Designing a minibinder against dihydroneopterin aldolase

A phenylalanine sits in a helix on the surface of dihydroneopterin aldolase from Rhodospirillales, offering an aromatic ring among largely polar neighbors. Here a 78-residue helical minibinder faces that ring and the loops nearby. Every structure, and every gain, loss or tie, is a computational estimate rather than a measurement.

The target sequence is: MPITSARILLENFAVTVDIGIHDFERGQPQRVLVSVEMEVDVDPTGAGDDIERVLDYDFVRTEILDLVSEQRFNLQETFCHAIIQIIAERSAVRWVRVTTRKPDVYEDCEAVGFSLLYER

The starting binder is: RAREAIRAFAEERGSPEEGEAFYRQLRARIKNFIKRNPDLSEEEIRRALYEEFKSQMGERFEEYRPIYEVALEEELAQ

In silico complex, binder last:
């Protein structure tokens, strides 16, 4: 039976990032939850339990950590977009959705988030 | 009492909007810390958050302490 779709998910990866438009936010890193969902090329006969036949997802976490260590952001949109650009460099990625959530903005809601979708 | 702390902080920063935004984010951060750590006692929560806040604020710790203490007591009263 042929497999026609495969997705990689990174869910609620917690990072601390220097982000926000308020002066009090500068230099005060905040907890942000990053979720990435991407559809990747799949061998219709499966991977045969061979890691070399699938896209290695470790780069997603590593690249996000490097990104937040190297710059600050004003907006969640810009942070989402930067993550998408990194992931879109992989030709095996058919589409990717990046969602960020700031849980520490308002005491009476779960989070304020932003989500971008890139389709090749 | 929370309003007085916000007002004092806003006067030092020159904007009522910045003071309210800071206080709301501080309240949310404390609330979420408590939710993530349901097994900690009140004393353990106070100690952990004070150490985190002191570490994050550095030399500005004393400037932020009054509004932080108001926010902490509000959330602990929940």

The binder begins with its second helix across the site. Its A21, F22 and Q25 surround the target's F24, while its A28, K31 and N32 meet the target loop from P103 to E107. Each mutant is compared with the parent, meaning the best design so far.

Does F22L/A28H/Q56T help or hurt? It is predicted to hurt badly. In the parent, F22 touches target F24, A28 nestles against target D104, Y106 and E107, and Q56 hydrogen-bonds to target Q28. The mutant has no reliable placement. Histidine may crowd the loop, but any of the three changes could be responsible.

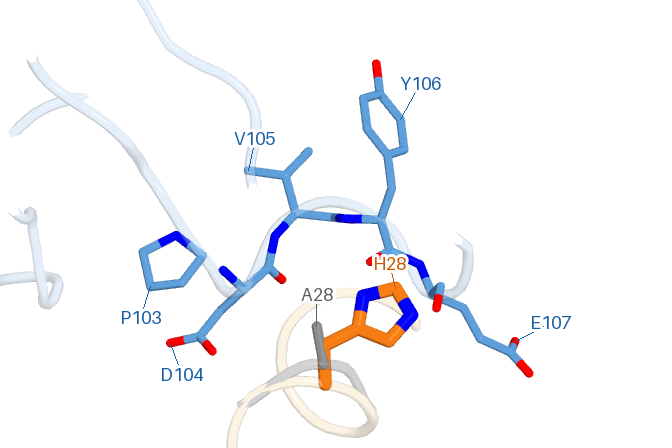
A28H, with the old side chain in gray, the new one in orange, and target residues P103 to E107 in blue. Each close-up shows one of several predicted models, with close polar atoms joined by dashes; the text goes by what most predictions agree on, which may be fewer bonds.

What happens to affinity when N32M is introduced? Predicted affinity falls sharply. The parent's asparagine hydrogen-bonds to target D104 and the backbone of target P103. Methionine has no amide to make those bonds, which probably explains why the binder no longer docks convincingly.

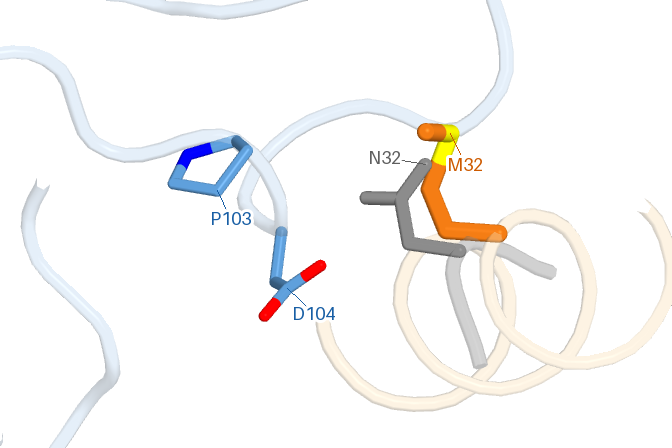
N32M beside target P103 and D104.

Does R24A/A28S/K31L/K35L improve complementarity? No, modelled binding is much worse, and the binder's position becomes uncertain. The changes remove R24, which leans on target Y106, K31, which bonds to the backbone of target E107, and K35, which pairs with target E110. Losing three positive charges near an acidic stretch is a plausible cause, though A28S may contribute.

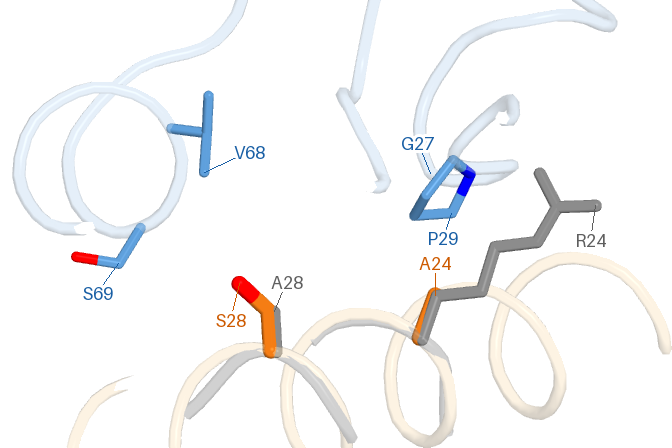
A28S and R24A, with the old binder overlaid on the new pose, near target G27, P29, V68 and S69.

Does A21M/F22M/N32H leave binding intact? No, predicted binding is severely impaired. Two of the binder's contacts with target F24 are altered, along with the asparagine that holds target P103 and D104. With no trustworthy arrangement to inspect, their effects cannot be separated.

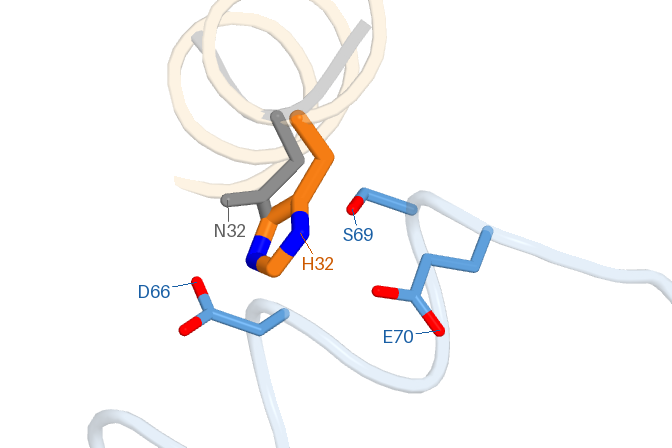
N32H, with the old binder overlaid on the new pose, near target D66, S69 and E70.

What does F22M alone mean for target engagement? Engagement is predicted to strengthen, and this mutant becomes the parent. Methionine touches target F24 just as phenylalanine does. Elsewhere, binder R24 gains a salt bridge to target E107, and binder E18 trades contact with target F24 for a bond to the target's D23 backbone. The flexible side chain may let the helix settle differently.

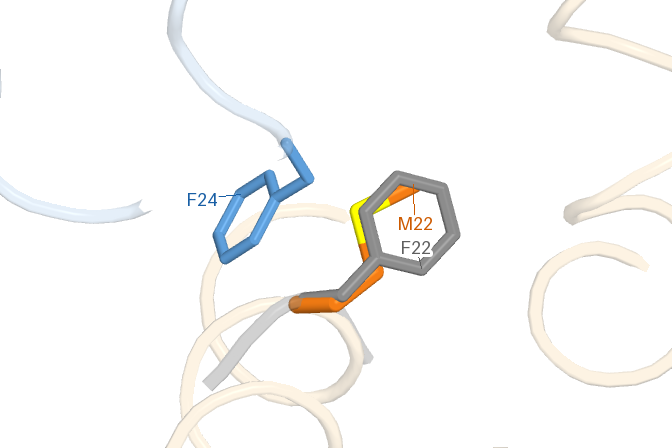
F22M beside target F24.

Is E18F/A21L/M57F a help or a hindrance? A large hindrance, by prediction, leaving no dependable binding mode. The parent's E18 and A21 both lie against target H22, while its M57 only grazes target Q28. The bulkier replacements may not fit, and phenylalanine cannot keep the glutamate's bond to the target backbone.

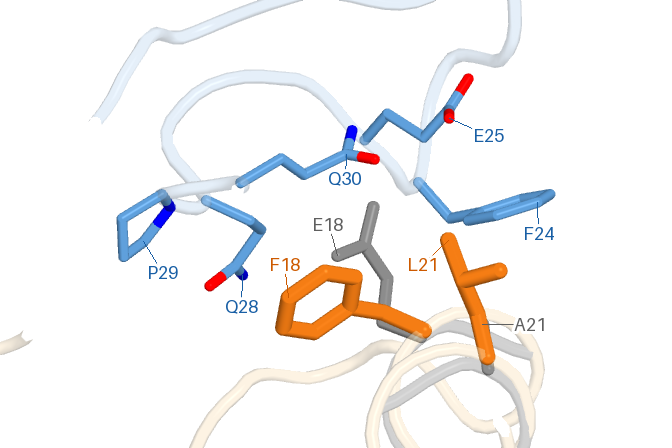
E18F and A21L, with the old binder overlaid on the new pose, near target F24, E25 and Q28 to Q30.

How does affinity respond to E18R/R24N/R27K/N32Y? Computed affinity drops steeply, and no clear pose emerges. The parent's R24 and R27 both form salt bridges with target E107, and its E18 and N32 bond to the target backbone. Disturbing so many polar contacts together is probably too much.

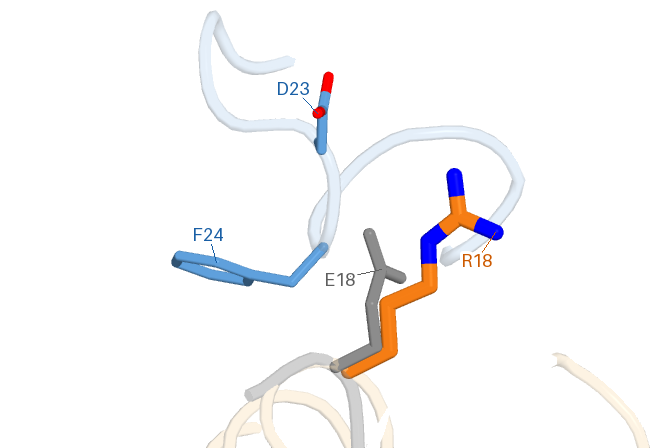
E18R, with the old binder overlaid on the new pose, near target D23 and F24.

Does Q25H/E51D/Q56N make a better fit? Yes, predicted binding improves, and all three changes carry forward. Binder H25 stays against target F24, gives up the glutamine's bond to target E25, and reaches target Q30 and the backbones of D104 and V105. Binder N56 rests more fully on target Q28, while position 51 has no lasting contact either way. Histidine bridging both halves of the site is an attractive explanation, though it is not tested alone.

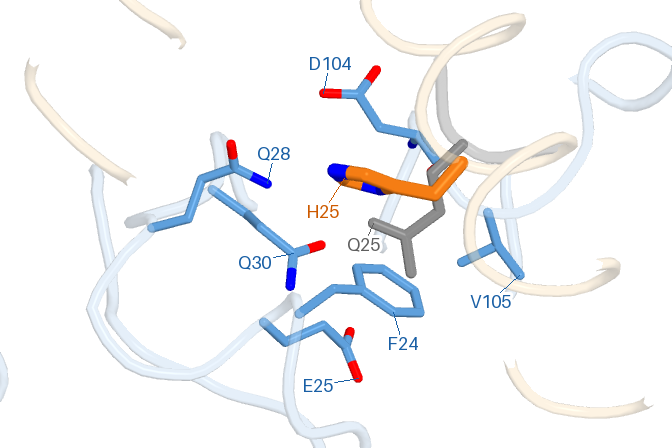
Q25H among target F24, E25, Q28, Q30, D104 and V105.

Does binding survive E18D/A21E/A28L/N56T unharmed? No, it is predicted to suffer greatly. The shorter D18 loses the hydrogen bonds to target H22 and the D23 backbone, yet stays near D23's negative charge. Binder E21 loses target H22, and T56 shifts from target Q28 to P29. Binder L28 touches more of the target loop than alanine does, a reminder that added contacts need not mean a better design.

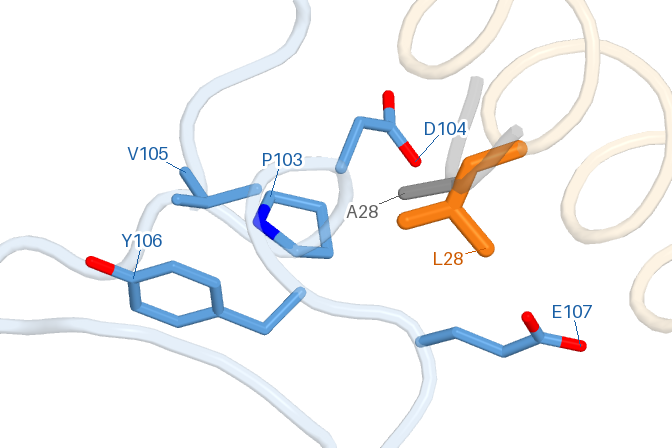
A28L against target P103 to E107.

What should R13T/M22F/E63A/R65E do to engagement? The prediction is stronger engagement, making this the new parent. Binder position 13 loses a salt bridge to target D23, position 22 still touches target F24, and positions 63 and 65 make no sustained contact. Binder E52 and N56 gain hydrogen bonds to target Q28, but R24 and R27 lose their salt bridges to target E107. The contacts do not clearly explain the gain, and since methionine won earlier, the returning phenylalanine cannot be assumed to help.

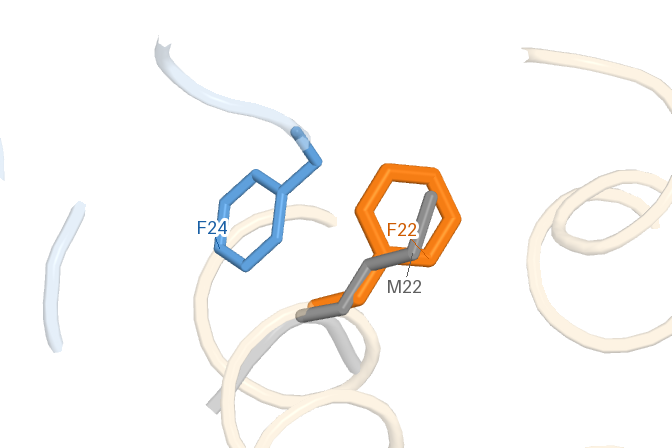
M22F beside target F24.

Does I45V help or hurt? Neither, as far as the prediction can tell, so the parent stays. Neither side chain at this third-helix position keeps contact with the target, and the slightly smaller one seems tolerated.

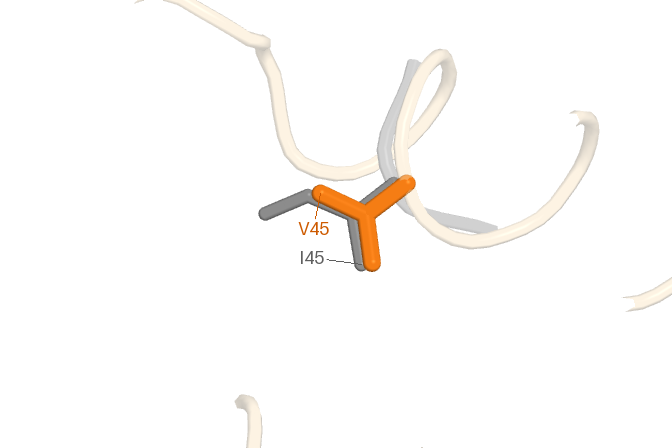
I45V, with no target residue close enough to draw.

Where does affinity go with E18V/H25E/R36E/F53Q? Far down, in the model. Binder V18 cannot make the glutamate's hydrogen bonds, and the new glutamate at binder position 25 loses the target's D104 backbone while approaching the target's own E25, a like charge. Binder E36 gains a salt bridge to target R31, and Q53 a hydrogen bond to target Q28, but these apparently cannot compensate.

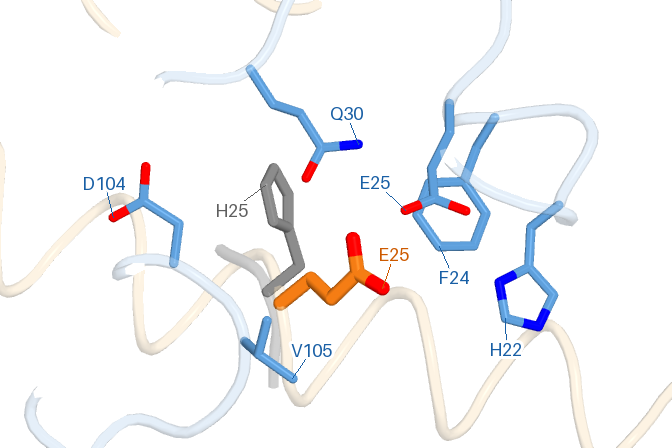
H25E among target H22, F24, E25, Q30, D104 and V105.

Does F22M/R36Q/N56T improve the match between the surfaces? No, predicted binding worsens. Binder M22 still meets target F24, T56 still bonds to target Q28, and Q36 removes a like-charge pairing with target R31 but hardly reaches that residue. The cost may lie in hydrogen bonds lost elsewhere, from binder R29 to the target's P29 backbone and from binder E52 to target Q28.

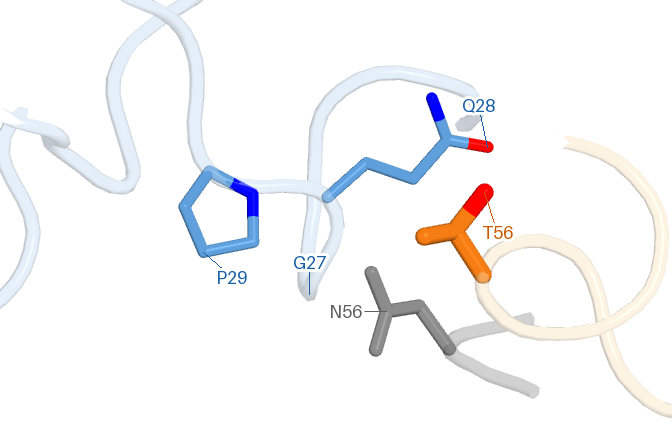
N56T beside target G27, Q28 and P29.

Is binding preserved with A21W/F22M/H25D? No, it is expected to be far weaker, and the binder finds no convincing position. Tryptophan may be too large for the alanine's place against target H22 and F24, while aspartate replaces the bridging histidine with a negative charge in an acidic neighborhood.

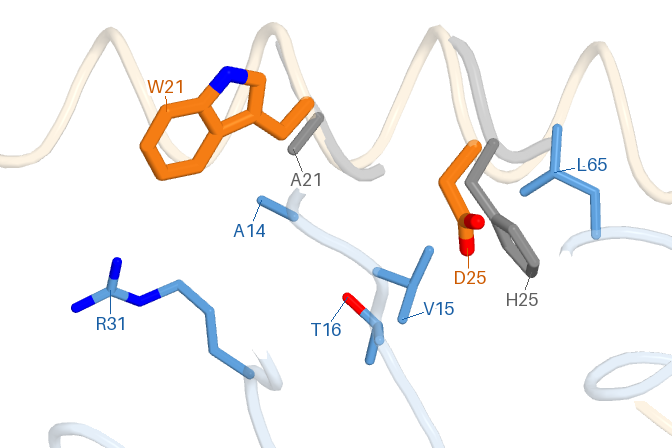
A21W and H25D, with the old binder overlaid on the new pose, near target A14, V15, T16, R31 and L65.

What is the consequence of Y64R for engagement? It is predicted to weaken. This fourth-helix tyrosine lies against target F24, whereas arginine forms a salt bridge with target D23. Binder E18 also loses its bonds to the backbones of both target residues. The new charge pair seems a poor trade for the aromatic contact and those bonds.

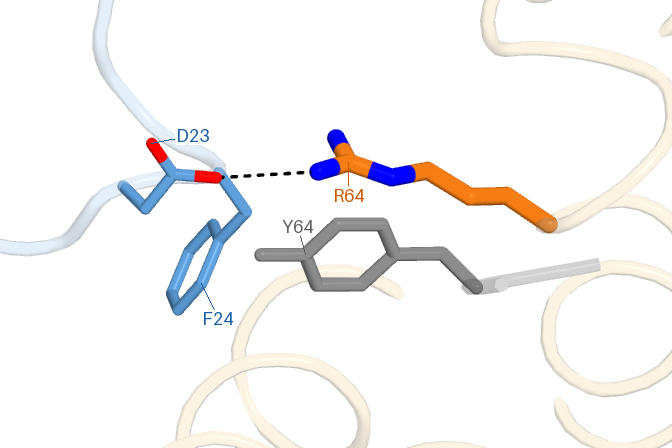
Y64R beside target D23 and F24.

Does R24H/H25Q/E52N/R60S help or hurt? It hurts predicted binding greatly. Binder H24 keeps target Y106 and bonds to target E107, but Q25 lets go of target Q30 and the D104 backbone. Binder N52 loses target Q28, and S60 loses both the salt bridge to target D23 and the bonds to the target backbone at D23 and R26. These losses probably add up.

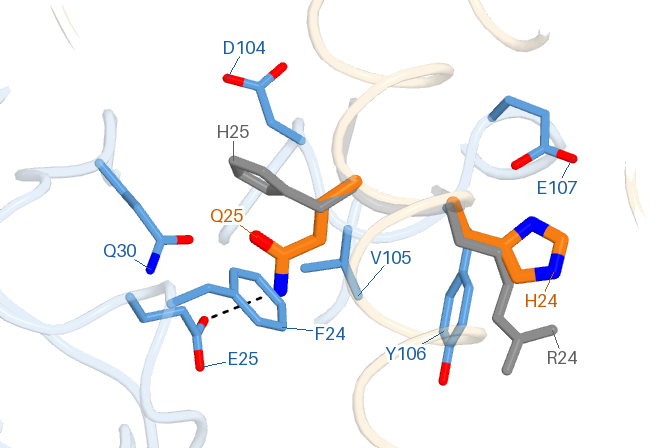
H25Q and R24H among target F24, E25, Q30 and D104 to E107.

The best design overall is the starting binder with R13T/Q25H/E51D/Q56N/E63A/R65E. It is predicted to bind far better than the start, with a confidently modelled interface.

Its sequence is: RAREAIRAFAEETGSPEEGEAFYRHLRARIKNFIKRNPDLSEEEIRRALYDEFKSNMGERFEAYEPIYEVALEEELAQ

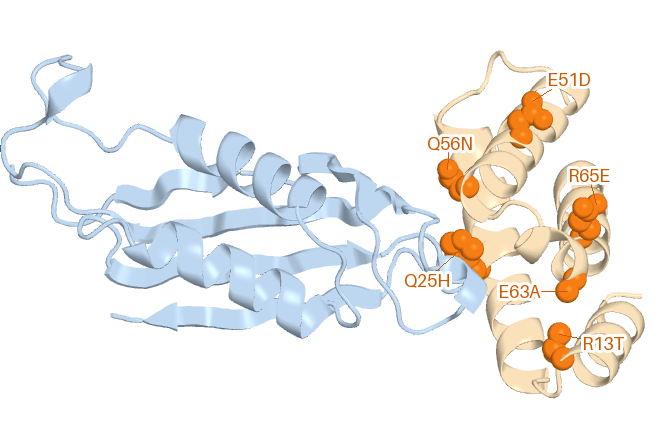
The final complex, with the target in pale blue, the binder in pale orange, and side chains that differ from the start as orange spheres.

The predictions favor a binder that surrounds target F24, using a small alanine at 21, phenylalanine or methionine at 22 depending on context, methionine at 57 and tyrosine at 64. Around that core they favor side chains that hydrogen-bond to the target's backbone: binder E18 and R60 near target D23, and binder H25 and N32 at target D104 and P103. Small A28 and basic residues at 24, 27 and 31 suit the target's acidic loop, while binder E52 and N56 hold target Q28.

Single changes argue most directly for keeping the binder's N32 and Y64. The combined changes suggest, less firmly, avoiding bulk at 21 and 28, acids at 25, and replacements for glutamate at 18. The predictions also caution against gaining a salt bridge at the expense of bonds to this target's backbone.